# Shaping a minibinder for the surface of YpeA

The binder covers a largely hydrophobic helical patch on YpeA, a protein from Alphaproteobacteria, and extends along an exposed strand edge, with charged residues at the margins. This 72-residue minibinder meets the patch with its second and third helices, and the edge with a short strand and tail.

Target sequence: MSDTEHPTHDIDILQGLRPADRMLAAQGYWDAFARKLRYPLGPECKATAFIGRVLDPGHAISAIARDGTFLGVAGFKTPDGAFVGGGLRDLAAVYGWVGACWRGIAVSALERPCESGVLLMDGIFVMPEARGRGVGTALLAAIERRAAEAGLARIRLDVIDTNPRARALYEREGFKQVATTSLGPLAPVFGFSHAAQMSKAVRQ

Starting binder: SEEFIEEFVKKNLSPKGRKRFRASFKKFKKFAREFLEEVGENSPILYSFMLSIFFLIFFPIEAYTDEEEYDD

Modelled complex:
Amino acid sequence: MSDTEHPTHDIDILQGLRPADRMLAAQGYWDAFARKLRYPLGPECKATAFIGRVLDPGHAISAIARDGTFLGVAGFKTPDGAFVGGGLRDLAAVYGWVGACWRGIAVSALERPCESGVLLMDGIFVMPEARGRGVGTALLAAIERRAAEAGLARIRLDVIDTNPRARALYEREGFKQVATTSLGPLAPVFGFSHAAQMSKAVRQ
Amino acid sequence: SEEFIEEFVKKNLSPKGRKRFRASFKKFKKFAREFLEEVGENSPILYSFMLSIFFLIFFPIEAYTDEEEYDD
Repeated sequence: MSDTEHPTHDIDILQGLRPADRMLAAQGYWDAFARKLRYPLGPECKATAFIGRVLDPGHAISAIARDGTFLGVAGFKTPDGAFVGGGLRDLAAVYGWVGACWRGIAVSALERPCESGVLLMDGIFVMPEARGRGVGTALLAAIERRAAEAGLARIRLDVIDTNPRARALYEREGFKQVATTSLGPLAPVFGFSHAAQMSKAVRQ
Repeated sequence: SEEFIEEFVKKNLSPKGRKRFRASFKKFKKFAREFLEEVGENSPILYSFMLSIFFLIFFPIEAYTDEEEYDD
């Protein structure tokens, strides 16, 4: 196999997210996590509006081609904040007060605690036309560097049973399964049956 | 009432499950307080309803979680 040519989409890693990429990142976050967030945040049009409203670029890492084309984004949570946060008023602005009530309760019940020393990765979204070019691997490496620079000991994430390609990437990159969540009778509500919690130690 | 919840959690959840519950419950309480303040309702009935929804979501997920410890 010949060496990778240097096409118009050479990968640059950006700490954060450019303002121009905000809505692409919101759509990508929804697409990557749609089944997990389906009922707290659905339908899609409201979910992308909410995510776009509340995104924190300070908890994102993005991949950009040499020509400036957005290739993908990884969002994460640390003890200081999260990529997708927001509060009651953000929910109410998008969903109304009744919608904000039950959706806020669901989000609070589903939220994973961010332990001291841990980066919780929400996941990686890669633009369809940029897939198969190492963007996911580059974003994972950048997440690991970010965790190391912040003095964090571990990276943790969930991967749902309907996303075997993401799991394969994480396993290849050294993540190991540390727990399994089964939704049981709630599976039809969320659109998946099992989620694997995976973890990797950060090299200091 | 919160004392009852704490005793139930101590009896029925693992140490990891107790951590998850306390973190989620802390966020729920903050959210519920903010919601009740915004709608102008200081209603124990509405709070109890919100709490019931929280439990209906949290505990089935926790009951099905398989916390296997895999090698690093």

All structures and binding changes here are computed, and none has been confirmed by measurement. Each design is made from, and compared with, the best so far, called the template. Edits always refer to the binder.

## 1. S24T and F31N

In helix 2, Ser24 hydrogen-bonds to the target backbone at Ser108 and Glu111, while Phe31 rests against target Leu88, Cys101, Gly104 and Ile105. Predicted binding is reduced, and the template stays. No reliable pose emerges, but polar asparagine is probably a poor substitute for a ring on this greasy surface.

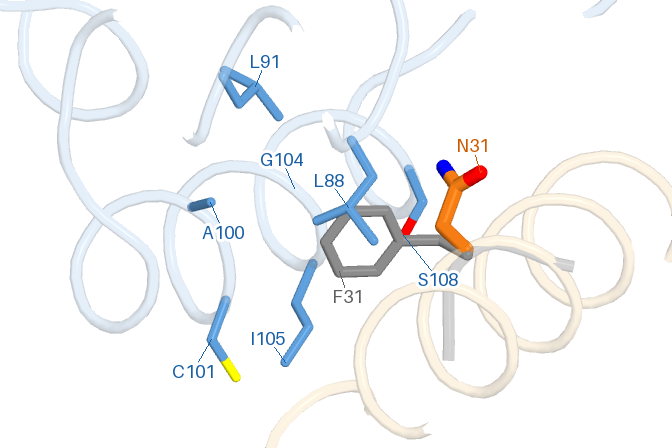
F31N overlaid on the template pose, with the old side chain gray, the new one orange, and target residues, including Leu88 and Ile105, blue. Only one of the repeated predictions is pictured each time, with dashes for its possible hydrogen bonds; the text follows the consensus of the predictions, so the two can differ.

## 2. S24K and Y64N

Ser24 bonds to the target backbone as before. Tyr64, in helix 3, pairs backbones with target Ser182 and touches Gly184 and Pro185. The modelled interaction gets stronger, making this the template.

Lys24 bonds to the backbone of target Ala109 and lies against Pro113, while Asn64 keeps the backbone pairing. Lysine's reach may help offset the loss of binder Lys27's salt bridge to target Glu111, though neither edit is tested alone.

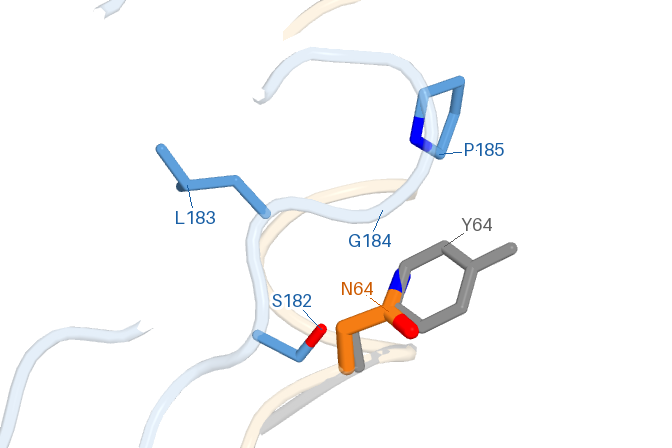
Y64N beside target Ser182, Gly184 and Pro185.

## 3. F28Y, E38Q, I53Y and I57L

Phe28 and Ile53 touch target Ile105, Glu38 forms a salt bridge with target Arg89, and Ile57 meets target Ala106, Ala109 and Leu110. The set is predicted to be very damaging, with no dependable pose. The tyrosines may crowd the hydrophobic patch, and glutamine gives up a complementary charge.

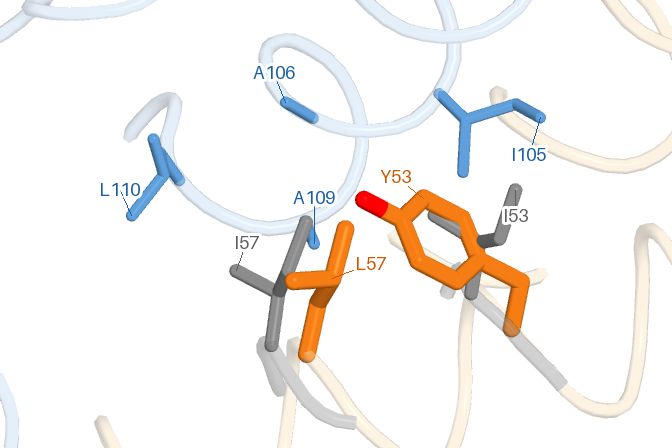
I57L and I53Y overlaid on the template pose near target Ile105, Ala106 and Leu110.

## 4. F54K, I61F, D66E and Y70F

Phe54 touches target Ala109, and Ile61 target Leu186. Asp66 pairs backbones with target Thr180, and Tyr70 hydrogen-bonds to target Arg156. Predicted binding falls sharply, and the binder's placement is uncertain. Burying lysine's charge and removing tyrosine's hydroxyl are both plausible costs.

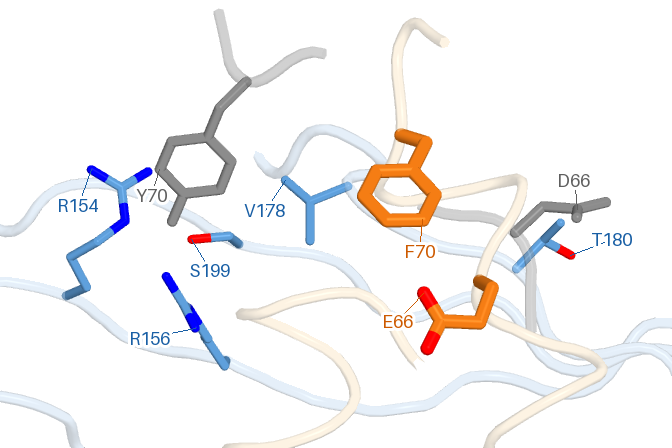
Y70F and D66E overlaid on the template pose near target Arg154, Arg156 and Thr180.

## 5. I61D and E68Y

Ile61 contacts target Leu186, while Glu68, in the tail, hydrogen-bonds to target Gln177 and pairs backbones with Val178. The modelled interaction gets much weaker. There is no trustworthy pose to inspect, but aspartate may be costly to strip of water beside a leucine.

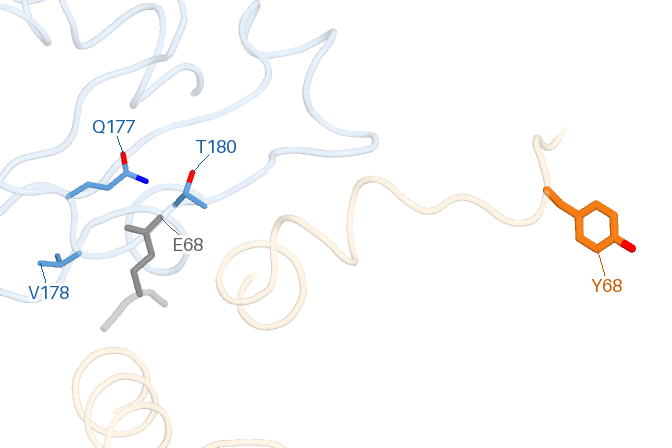
E68Y overlaid on the template pose near target Gln177 and Val178.

## 6. E34L and D66Q

Glu34, in helix 2, only grazes target Leu88, and Asp66 holds target Thr180 through its backbone. Predicted binding is greatly reduced, leaving no convincing pose. These contacts do not explain so large a loss.

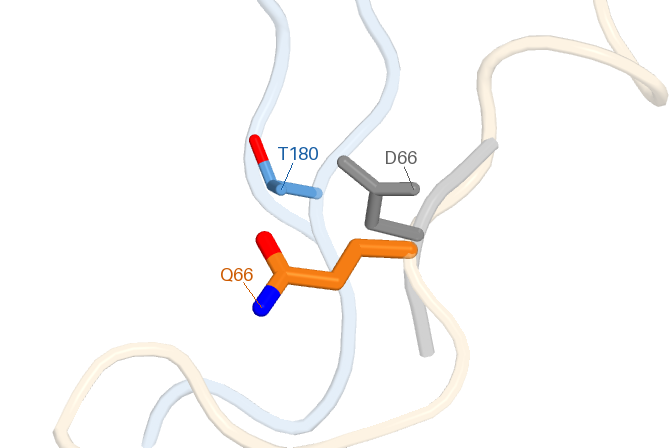
D66Q beside target Thr180.

## 7. E6F, I61D and E68Y

Glu6, in helix 1, has no lasting target contact. Ile61 meets target Leu186, and Glu68 target Gln177 and Val178. The combination is predicted to be very damaging. As in design 5, the pose is unresolved, so E6F does not rescue the other two edits.

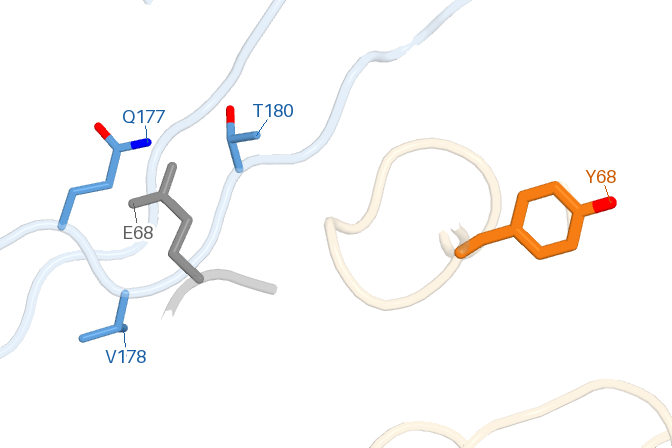
E68Y overlaid on the template pose near target Gln177, Val178 and Thr180.

## 8. F28L, E68Y and Y70A

Phe28 rests on target Ile105, Glu68 follows the strand edge, and Tyr70 contacts target Arg154, Arg156 and Val178. Predicted binding drops steeply, with no reliable placement. Smaller side chains at binder positions 28 and 70 may weaken packing in both regions at once.

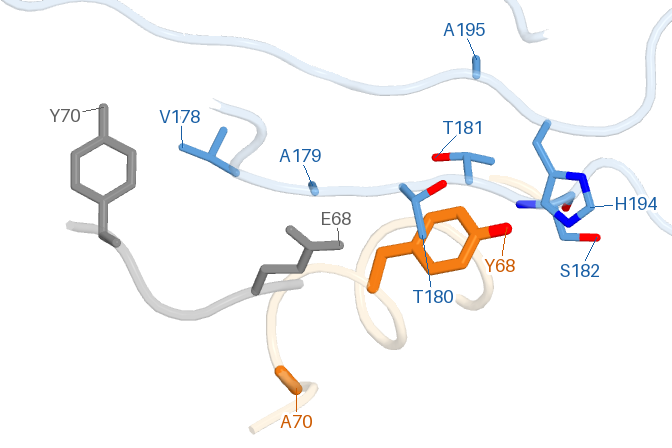
E68Y and Y70A overlaid on the template pose near target Val178, Ala179 and Thr180.

## 9. I53M and D66K

Ile53, in helix 3, touches target Ile105, and Asp66 pairs with target Thr180. Predicted binding is improved, and both edits enter the template.

Met53 keeps the contact with target Ile105 and also reaches Trp102, while Lys66 preserves the backbone bond despite the reversed charge. Methionine's longer, flexible chain may fit the patch better, although the charge change could also contribute.

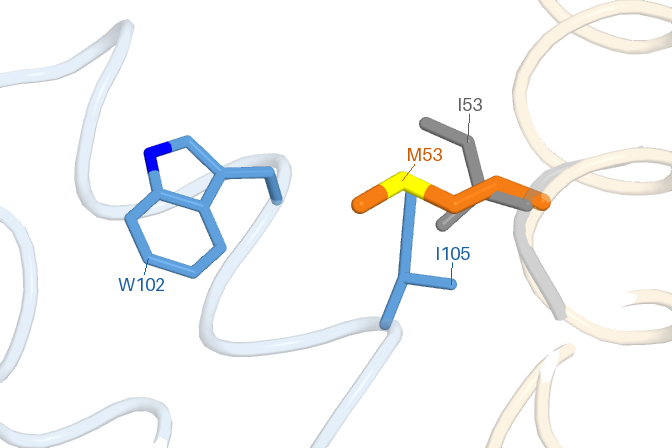
I53M beside target Trp102 and Ile105.

## 10. F31H and F35L

These phenylalanines lie a helical turn apart and share target Leu88 and Cys101, with Phe35 also meeting target Trp97. The modelled interaction becomes far weaker, and no clear pose forms. Histidine is more polar and leucine smaller, so they probably cover this nonpolar surface less well.

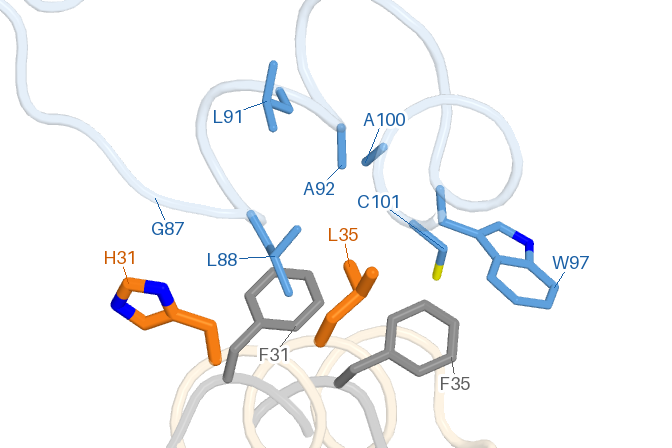
F31H and F35L near target Leu88, Trp97 and Cys101.

## 11. K24L and F54L

Lys24 and Phe54 both touch target Ala109, the lysine also bonding to its backbone. The pair of edits is predicted to be highly damaging. The pose is uncertain, but leucine's side chain can supply neither lysine's hydrogen bond nor phenylalanine's broad face, which may explain the loss.

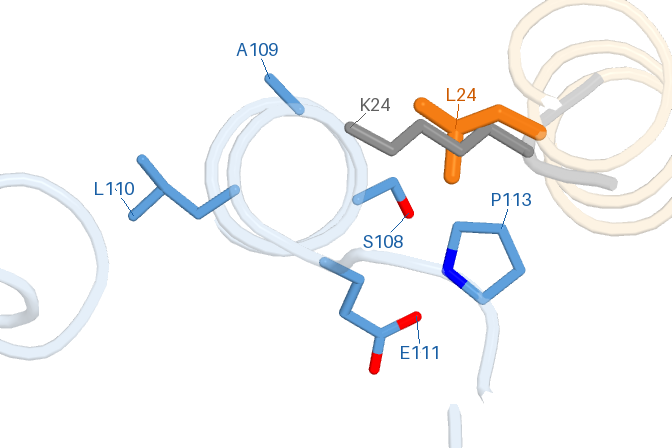
K24L near target Ala109 and Pro113.

## 12. K24P, F31W, K66M and E68D

Lys24 meets target Ala109 and Pro113, Phe31 covers the helical patch, and Lys66 and Glu68 pair with the strand edge. Predicted binding is much reduced, without a credible pose. Proline may disrupt helix 2, and tryptophan may be too bulky beside target Gly104.

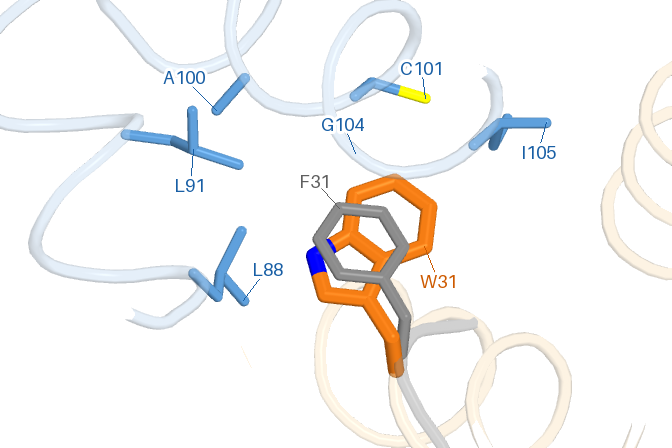
F31W overlaid on the template pose near target Leu88, Gly104 and Ile105.

## 13. K24M, F35G and E68V

Lys24 bonds to target Ala109, Phe35 covers target Leu88, Trp97 and Cys101, and Glu68 bonds to target Gln177 and Val178. The modelled interaction weakens greatly, and placement is unreliable. Glycine removes the ring and may loosen the helix, while the other edits remove polar groups.

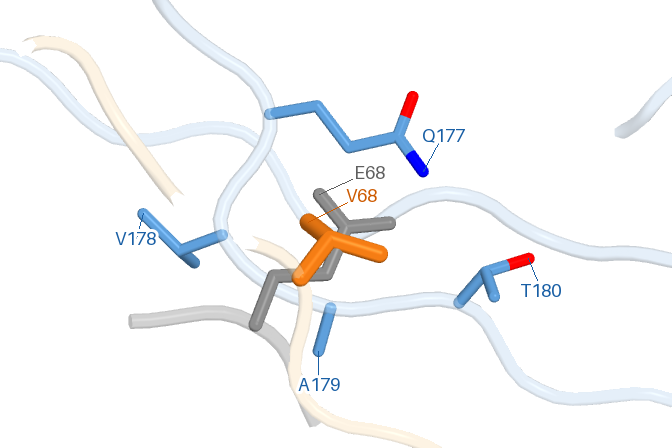
E68V beside target Gln177 and Val178.

## 14. E68Y, Y70E and D72N

In the tail, Glu68 bonds to target Gln177 and Val178, Tyr70 now rests on target Lys176 and Val178, and Asp72 forms a salt bridge with target Arg154. The set is predicted to be advantageous and becomes the template.

Tyr68 keeps the backbone pairing and spreads over target Gln177, Val178 and Ala179. Glu70 bridges to target Arg154 and Arg156, while Asn72 disengages. The negative charge seems better placed at position 70. E68Y also appears in designs 5, 7 and 8, suggesting that those losses depend on the accompanying residues.

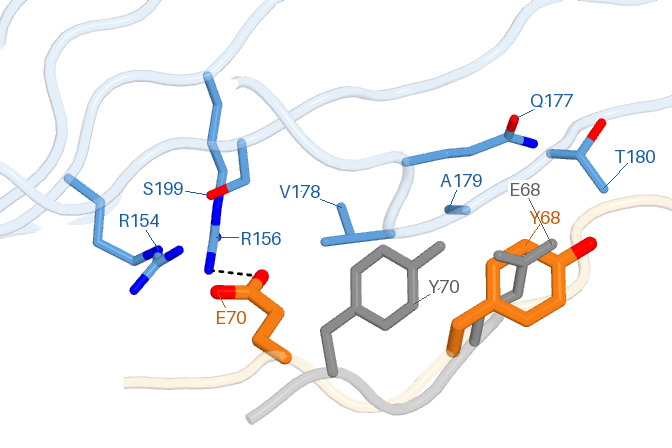
E68Y and Y70E near target Arg154, Arg156, Gln177 and Val178.

## 15. F54I, I61V and K66S

Phe54 contacts target Ala109, Ile61 skims target Leu110, Thr181 and Leu183, and Lys66 pairs with target Thr180. Predicted binding is greatly reduced, with no settled pose. Designs 4 and 11 also replace Phe54, hinting that its ring matters, though it is never edited alone.

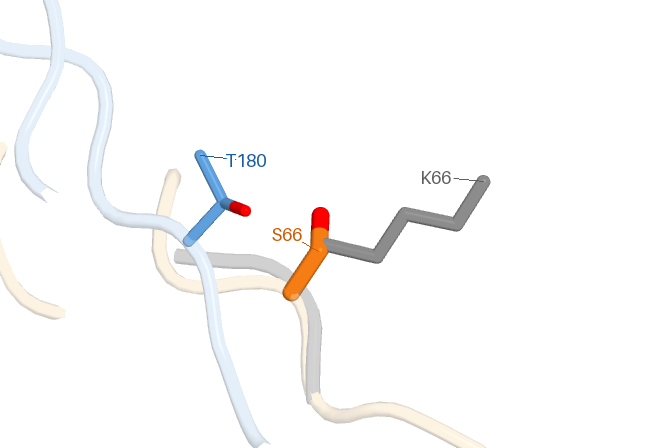
K66S beside target Thr180.

## 16. Y68Q and E70L

Tyr68 lies along target Gln177 to Ala179, and Glu70 pairs with target Arg154 and Arg156. The modelled interaction gets much weaker. Gln68 retains the backbone bond but loses target Ala179, and Leu70 makes no stable contact. Lost salt bridges and packing probably outweigh a regained contact between binder Ile61 and target Leu186.

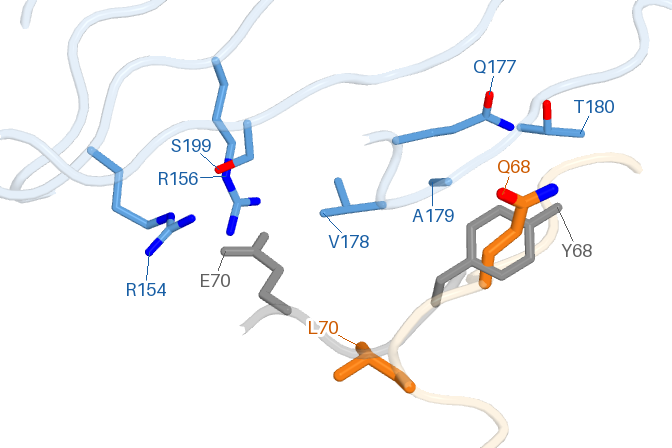
Y68Q and E70L near target Arg154, Arg156 and Ala179.

## 17. E6F, K16A, F49L and E67D

Glu6, Lys16 and Phe49, one in each helix, lack persistent target contacts, and Glu67 only brushes target Val178 and Ala179. Predicted binding is improved, so all four edits are kept.

The new residues add no contacts, and packing is lost between binder Asn64 and target Ser182, and between binder Glu70 and target Arg154. The contacts leave this gain unexplained.

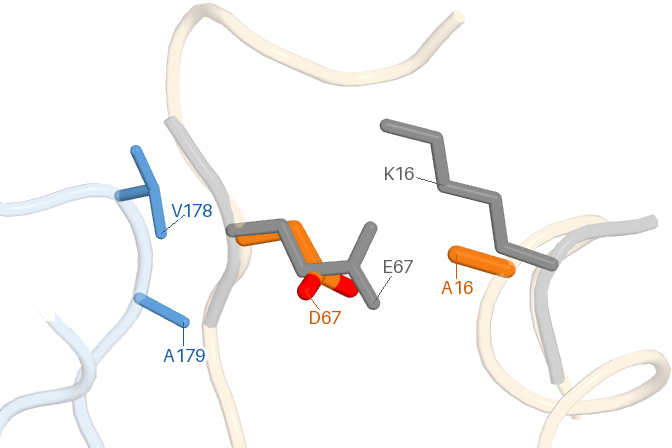
E67D and K16A, shown with target Val178 and Ala179.

## 18. K19L, R20K, I57N and E69R

Lys19 grazes target Glu115, and Arg20 target Arg112 and Pro113. Ile57 sits against target Ala106, Ala109 and Leu110, while Glu69 has no regular partner. The edits are predicted to be very damaging. Asn57 retains only target Ala106, so lost hydrophobic packing is a likely cause, though the light loop contacts of binder positions 19 and 20 also disappear.

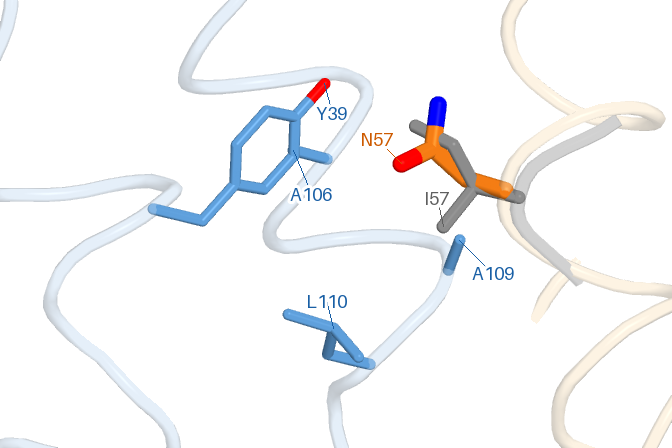
I57N near target Ala106, Ala109 and Leu110.

## What YpeA wants from a binder

Design 17 is the best overall, with predicted binding far better than at the start. It carries the edits of designs 2, 9, 14 and 17.

Final binder: SEEFIFEFVKKNLSPAGRKRFRAKFKKFKKFAREFLEEVGENSPILYSLMLSMFFLIFFPIEANTKDYEEDN

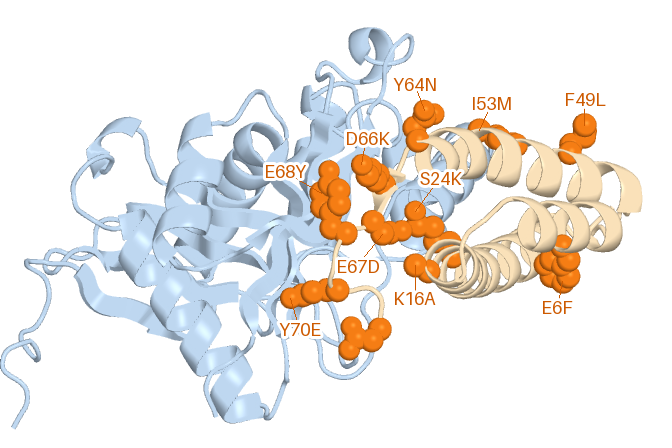
The final complex, with the target pale blue, the binder pale orange and side chains that differ from the start as orange spheres.

On the helical patch, the predictions favor broad hydrophobic coverage: phenylalanines at binder positions 28, 31, 35 and 54, flexible methionines at 50 and 53, and isoleucines at 57 and 61. At the rim, they favor a long hydrogen-bond donor at 24, with binder Lys27 and Glu38 opposite target Glu111 and Arg89.

Along the strand edge, the favored design pairs its backbone through positions 64, 66 and 68, with an aromatic side chain at 68 and an acidic one at 70. Since edits always come in groups, these individual preferences remain inferences. The predictions argue against putting polar or smaller residues on the hydrophobic face, placing proline or glycine in helix 2, and giving up the tail's aromatic and acidic pair.